Designing a minibinder for a CoA-binding domain-containing protein

The target is a CoA-binding domain-containing protein, possibly a single domain of it.

Target sequence: MDEKLIKKFLDKGNIFAVVGASKDPNKYGYQVYKDLREAGYEVYPVNPNAEEILSDKCYSGLEDLPAKPGVVNVVVPPKVTEEIVKTCRRLGITRVWMQPGSESETAVKFCEDNGIDVVHGVCVMVERRSRM

Starting binder sequence: SLSRVYDLFMDALEEVEDYVAAVGEDNMTKAQKKKVLKMIRKINALGNEFLENYRLGRSDDPEATAKRYKRETVKQMNKLYGYLFKFQDHSDY

The predicted pose of the binder on its target:
Amino acid sequence: MDEKLIKKFLDKGNIFAVVGASKDPNKYGYQVYKDLREAGYEVYPVNPNAEEILSDKCYSGLEDLPAKPGVVNVVVPPKVTEEIVKTCRRLGITRVWMQPGSESETAVKFCEDNGIDVVHGVCVMVERRSRM
Amino acid sequence: SLSRVYDLFMDALEEVEDYVAAVGEDNMTKAQKKKVLKMIRKINALGNEFLENYRLGRSDDPEATAKRYKRETVKQMNKLYGYLFKFQDHSDY
């Protein structure tokens, strides 16, 4: 695990997108989105099946965001992550954080082969809180 | 501060306990629930050890104690979140 990379991803100047954000408080994606929002990050929720999360507009896809995120955090099944990283390459997004359970070897390799910095195997909430 | 880290982790653990209760028997086997509870007990034990050794001054090296608590708790929390993700319904993404 590259501590300098994690620190770079967690810089408060980074805009985050949370792909797999949820309005269900029992879901991992709800907790991730809420944690980043309450920590003061500029963060956009992305979920094609929700219109609003925590009273914020929810976007159908990364293409629809009002600003290019510096970090895309994915909290979706691995097969979905594999599609999201392809979209990240198309949009020139260079930092992807795959939540525990969302990674696949294919998605990680795609990021590495395409100049996308990737953090995986660790939770953004845990790593953020450990540095407070 | 490390005291704030402890409080934030204990809040996160409470959220996970609520998740386990809300998911219930339908999404996990008895063995899987036992594993989750064991992981939760381990995180609580790390917190109790931190409180005794760091905050109550019972450690010869309180800075090393606090650093170990953070490192081990981060490790266990990451494992717990990854394990629990397997049992969530992902149909609403």

Every structure and every effect on binding described here is a computed prediction rather than a measurement.

1. What happens to binding of the target when the binder carries F9->T? Binding is predicted to stay level. In the binder's first helix, F9 rests against target V126, R129 and S130, while the smaller threonine makes no lasting contact. The ring appears dispensable even though it sits at the interface. The starting binder remains the working design.

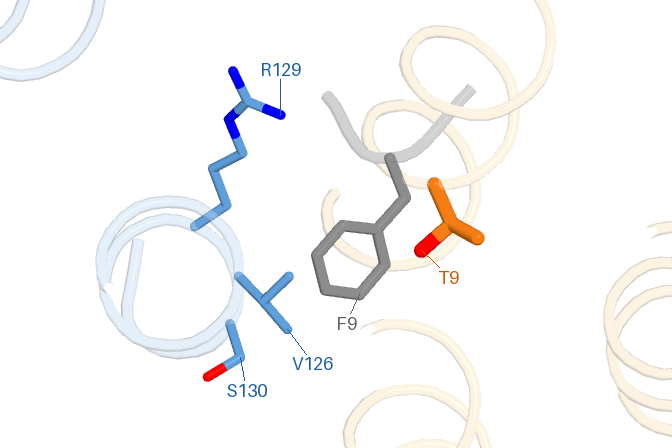
Binder F9->T beside target V126, R129 and S130, with the old side chain gray, the new one orange and target residues blue. The close-ups each come from a single predicted structure, whose polar contacts are dashed; the description keeps to bonds found in a majority of the models.

2. Should D89->Q be avoided? Not necessarily; it is neutral in the prediction. D89, in the binder's C-terminal tail, hydrogen bonds through its backbone to target K27. Glutamine loses that bond, and binder D92 gives up its salt bridge to target K27 and its bond to target N47. These polar links seem to matter little on balance. The substitution is not kept.

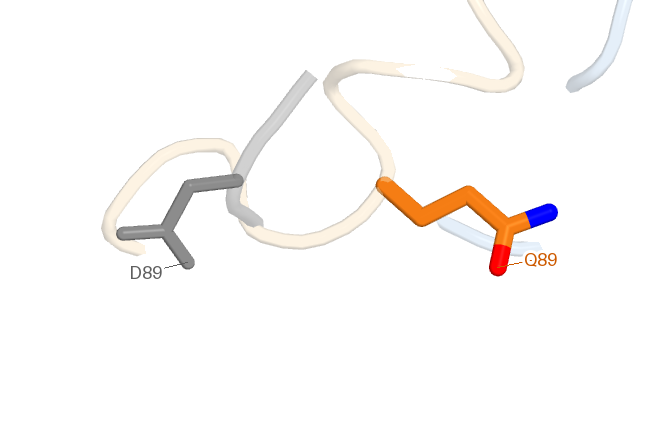
Binder D89->Q, with the old binder laid onto the new pose and no target residue near enough to draw.

3. Should you prioritize T29->D when choosing which binders to make? Yes; predicted binding rises. Neither residue at this binder loop position holds a contact with the target. The tail shifts, with binder D92 meeting target N49 and the backbone of binder Y93 bonding to target K27, but other contacts disappear, so the gain has no clear explanation. This variant becomes the working design.

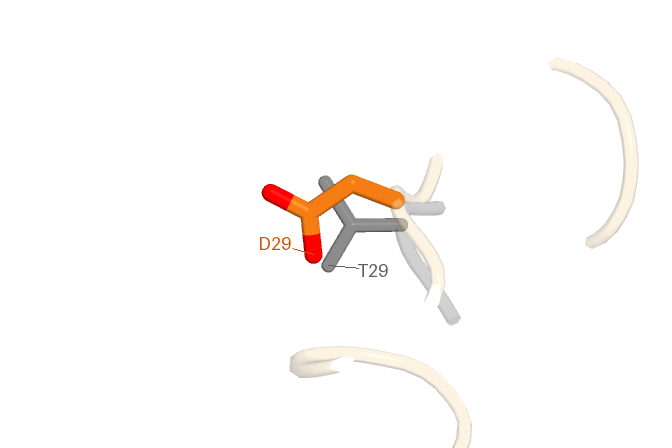
Binder T29->D, with no target residue near enough to draw.

4. Imagine a variant that differs from the working design only by D89->G and Y93->V. How would its affinity compare? Its predicted affinity is far lower. The binder's last residue, Y93, lies across target G20, N47, P48, V76 and V80, of which valine reaches only N47 and P48. Binder G89 bonds to the backbone of target Y28 in place of the link to K27. Lost aromatic packing and a more flexible tail are both plausible causes, and neither substitution is kept.

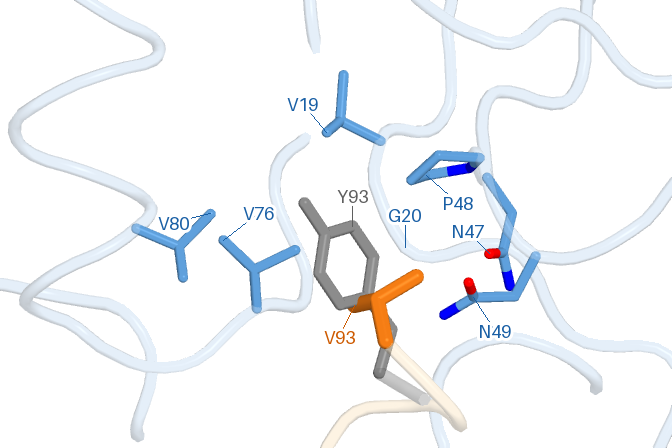
Binder Y93->V among target residues including G20, N47, P48, V76 and V80.

5. Does F85->L leave binding intact? No, it impairs modelled binding. From the binder's third helix, F85 fits against target Y28, V75, V76 and G101. Leucine retains Y28 and G101 but misses the valines, which suggests that this nonpolar patch needs the reach of the ring as well as its hydrophobicity. The working design keeps F85.

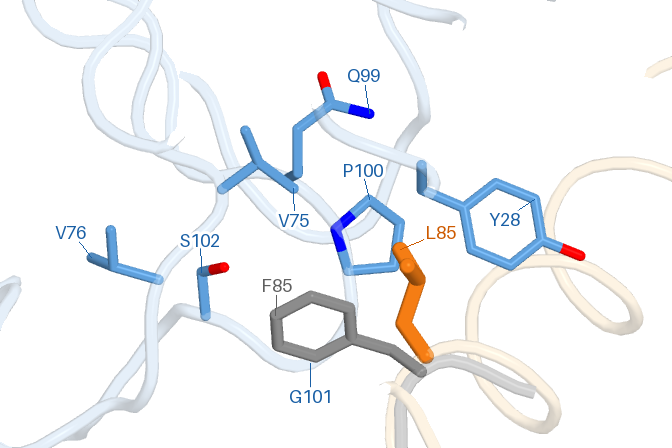
Binder F85->L with target residues including Y28, V75, V76 and G101.

6. What happens to binding when the binder carries A22->N? It is predicted to deteriorate. A22, in the first helix, sets its methyl group against target N26, and asparagine loses that contact. The salt bridge from binder E15 to target R129 also goes. A larger polar group may sit poorly here, though the lost contacts alone do not establish the cause. Alanine stays.

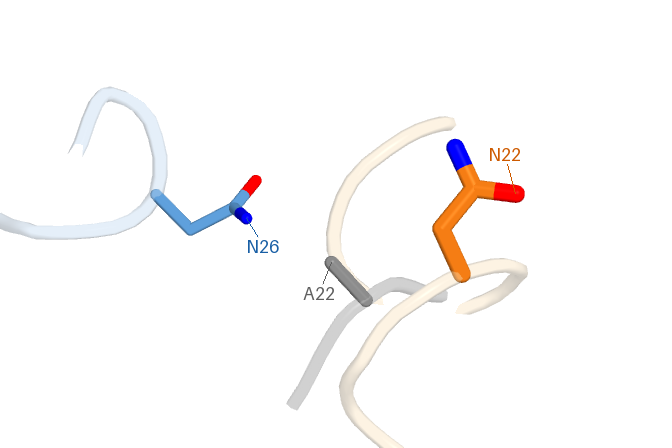
Binder A22->N beside target N26.

7. Should F85->P be avoided? Yes, computed binding drops. Proline touches target Y28 and P100 but gives up V75, V76 and G101. Like leucine, it seems too short to cover the patch, and its lack of a backbone NH may also unsettle the binder's helix. The working design is unchanged.

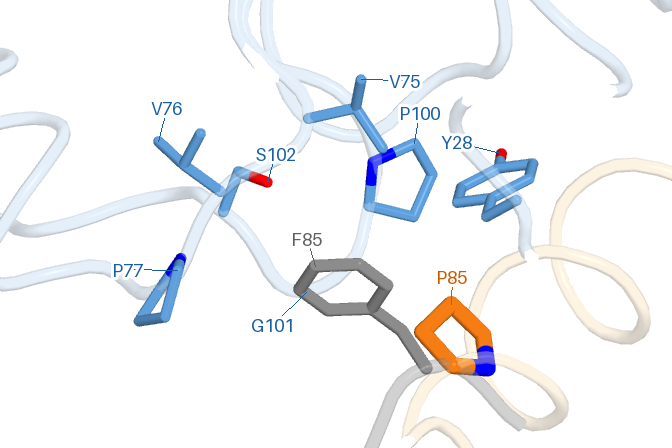
Binder F85->P with target residues including Y28, V75, V76, P100 and G101.

8. Should you prioritize Q88->D? There is no particular reason to; predicted binding is about the same. In the binder's tail, aspartate leans on target K27 and bonds to the backbone of target Y28, just as glutamine does. Neighboring binder D89 trades its backbone bond to target K27 for a salt bridge. Either polar side chain appears to serve, and Q88 stays.

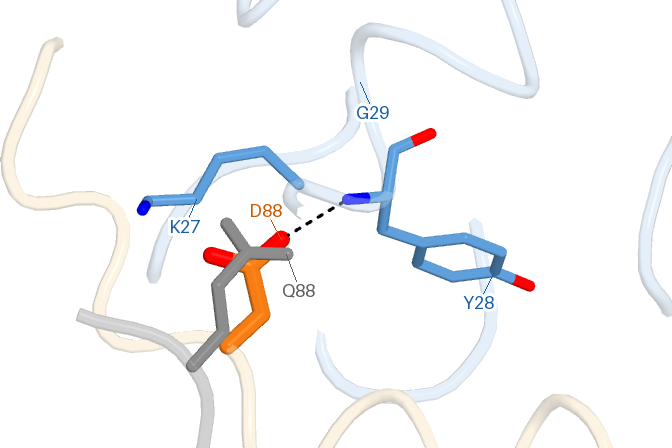
Binder Q88->D beside target K27, Y28 and G29.

9. Imagine the working design with only H90->R changed. How would its affinity compare? Expected affinity is comparable. Arginine preserves this tail position's contact with target P77 and adds a hydrogen bond to the backbone of target G101. The cost of ordering a long, well-hydrated side chain may cancel what the bond offers. The substitution is not carried forward.

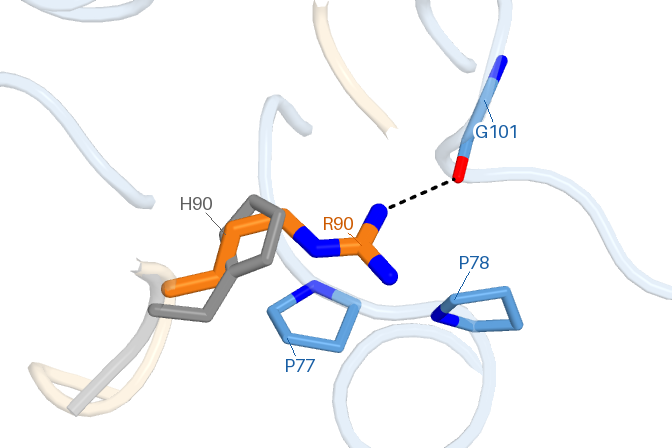
Binder H90->R beside target P77, P78 and G101.

10. Does R4->I leave binding intact? Yes, predicted binding is essentially untouched. Near the start of the binder's first helix, both residues merely graze target M132. Binder E15 loses its salt bridge and binder A22 its contact with target N26, so those same losses may not explain the A22->N result. The working design keeps R4.

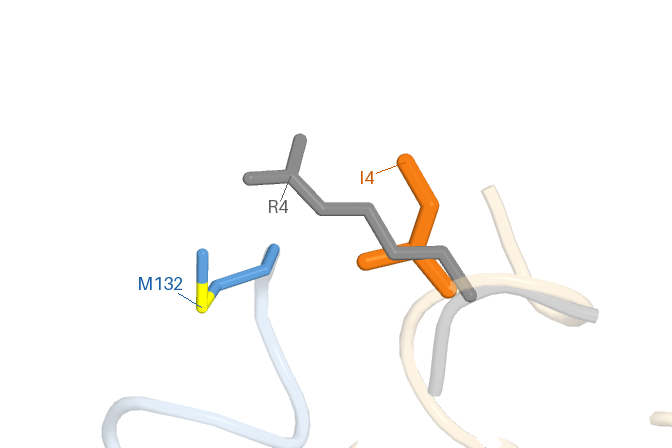
Binder R4->I beside target M132.

11. What happens to binding when the binder carries F85->Q? It is predicted to deteriorate sharply. Glutamine touches target Y28 and G101 and misses V75 and V76, as leucine does, yet the penalty is larger. The likely extra cost comes from placing a polar amide in largely nonpolar surroundings, without partners to replace the water it sheds. F85 stays.

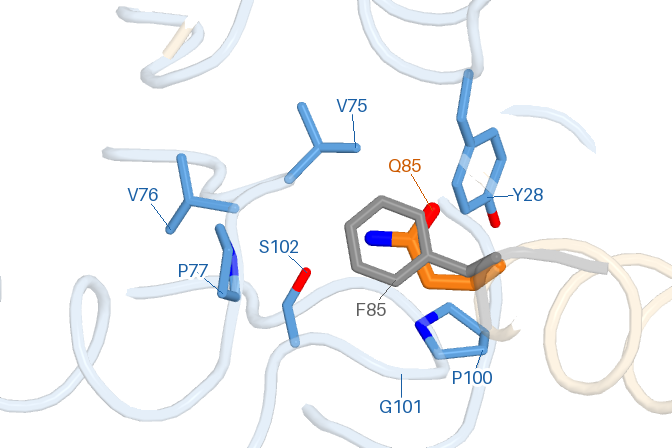
Binder F85->Q with target residues including Y28, V75, V76 and G101.

12. Should V5->T together with F85->L be avoided? Yes, modelled binding drops. In the first helix, threonine exchanges valine's packing against target S130 for a hydrogen bond to the backbone of target R129. Leucine again falls short of target V75 and V76. Since F85->L alone gives a similar outcome, it probably accounts for the loss, and the new bond brings no rescue. Neither substitution is kept.

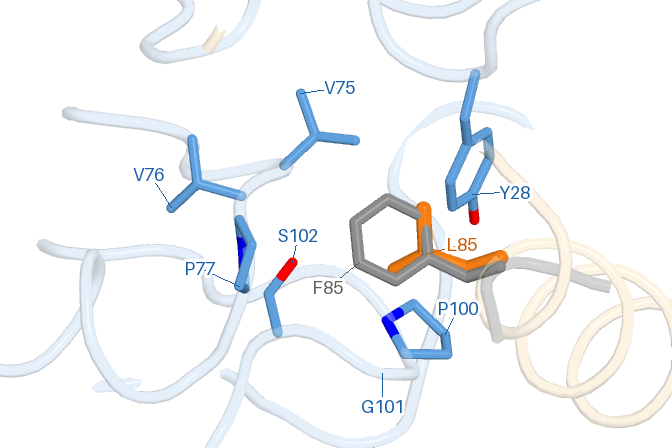
Binder F85->L in the paired variant, with target residues including Y28, V75, V76 and G101.

13. Should you prioritize M77->W combined with Y81->N? No; predicted binding falls steeply. Both lie in the binder's third helix. Tryptophan touches target V126 as methionine does, but where Y81 spans target Y28, C123, M125 and V126, asparagine reaches only Y28. Losing that broad hydrophobic contact is the likelier cause, although the bulky tryptophan could contribute. The working design takes neither.

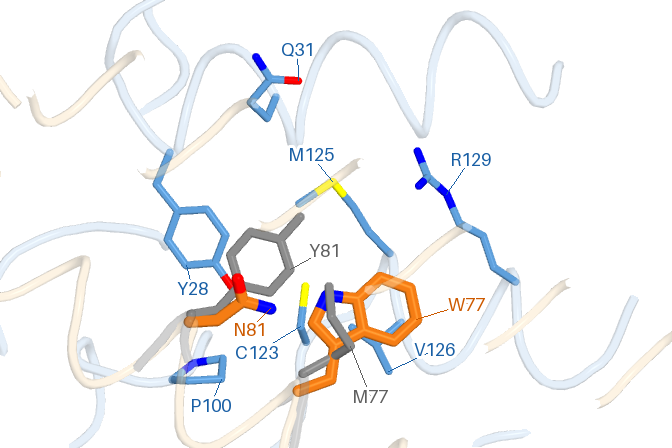
Binder M77->W and Y81->N with target residues including Y28, C123, M125 and V126.

14. Imagine a variant whose only new substitution is K70->S. How would its affinity compare? Its computed affinity is lower than the working design's. From the third helix, binder K70 lies against target S130 and donates a hydrogen bond to its backbone. Serine does neither, presumably because it is too short to cross the gap. Lysine stays.

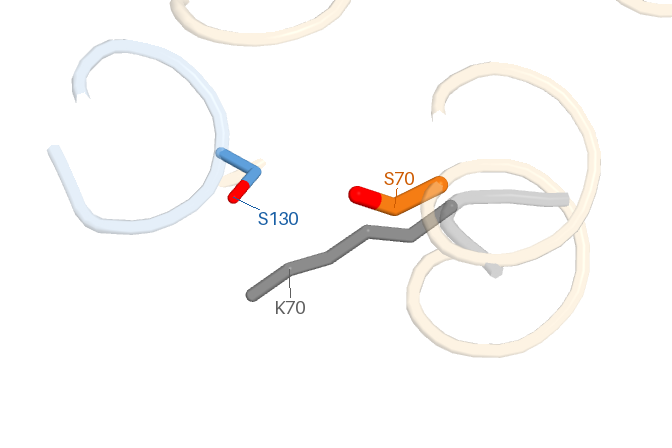
Binder K70->S beside target S130.

15. Do Y19->F and Y81->F together leave binding intact? No, they are predicted to impair it. Binder F81 retains the tyrosine's target partners, and F19, in the first helix, keeps target N26 and adds K27. Binder N78 slips away from target V126, but otherwise the contacts explain little. One or both hydroxyls may suit the polar edge of the site, and the pair cannot tell us which. Both tyrosines stay.

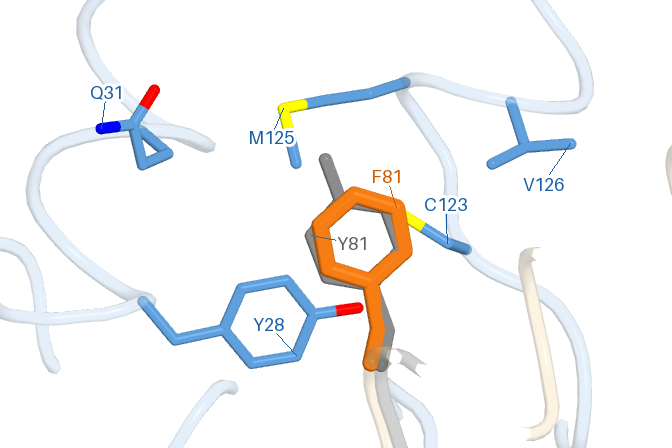
Binder Y81->F with target Y28, Q31, C123, M125 and V126.

16. What happens to binding when the binder carries Y69->F and F87->Y? It is predicted to improve. Neither third-helix position contacts the target consistently, before or after. Elsewhere, binder Y19 gains packing against target K27 and Y28, and binder D89 forms a salt bridge with target K27. Removing one hydroxyl and adding another may adjust how the helices sit, but neither substitution can be credited alone. Both join T29->D in the working design.

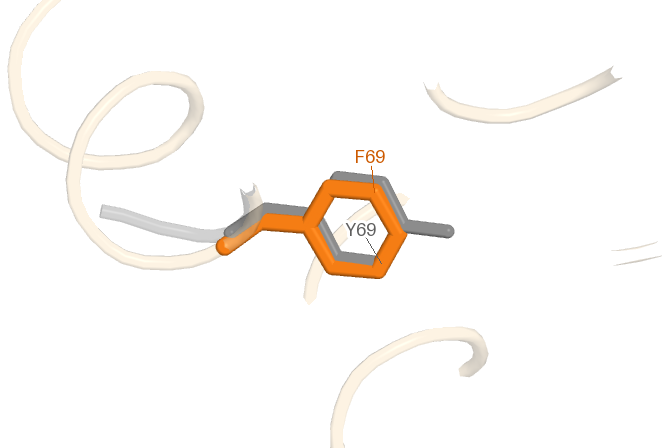
Binder Y69->F, with no target residue near enough to draw.

17. Should L84->K be avoided? Yes, predicted binding drops greatly. L84, in the binder's third helix, has no lasting target contact. Lysine gains a hydrogen bond to the backbone of target N26, while binder Y19 loses target N26 and K27, and binder F9 loses target S130. The charged side chain may displace Y19 or disturb packing within the binder. Leucine stays.

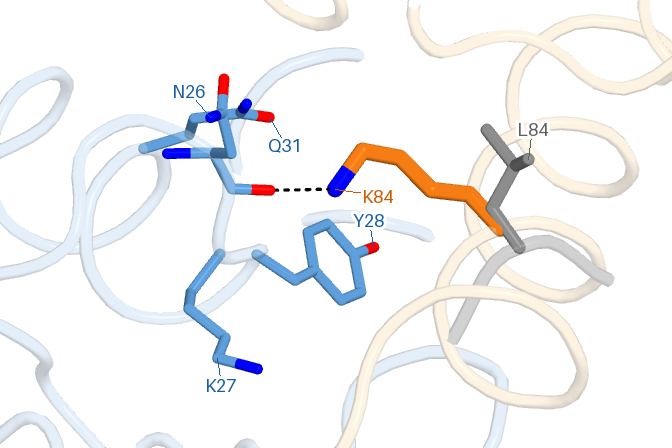
Binder L84->K with target N26, K27, Y28 and Q31.

The best design is variant 16, which carries T29->D, Y69->F and F87->Y and is predicted to bind far better than the starting binder.

Final binder sequence: SLSRVYDLFMDALEEVEDYVAAVGEDNMDKAQKKKVLKMIRKINALGNEFLENYRLGRSDDPEATAKRFKRETVKQMNKLYGYLFKYQDHSDY

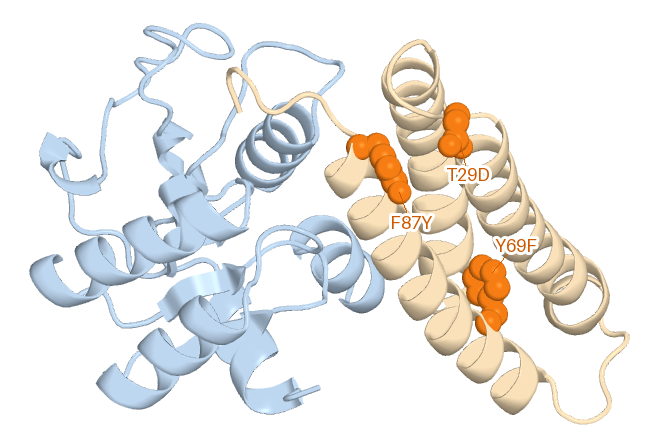
The final complex, with the target pale blue, the binder pale orange and side chains that differ from the start as orange spheres.

Against this target, the predictions favor aromatic side chains on the binder's third helix: F85 against target Y28, V75, V76 and G101, and Y81 against target Y28, C123, M125 and V126. In the tail, they favor Y93 across the target surface around P48 and V80. The evidence is firmest for F85, since the tyrosines change only in paired substitutions. A long hydrogen bond donor suits binder position 70, facing target S130, and small alanine suits position 22. Binder V74, M77 and N78 also cover target V126, with N78 bonding to target C123 and E127, though none is tested alone.

The predictions tolerate the single substitutions tried at binder positions 4, 9, 88, 89 and 90, and favor D29 and the F69 and Y87 pair, all without direct target contact. They argue against shrinking the central aromatics or making them polar, removing both hydroxyls from binder Y19 and Y81, and replacing nonpolar L84 with lysine, even when that adds a hydrogen bond.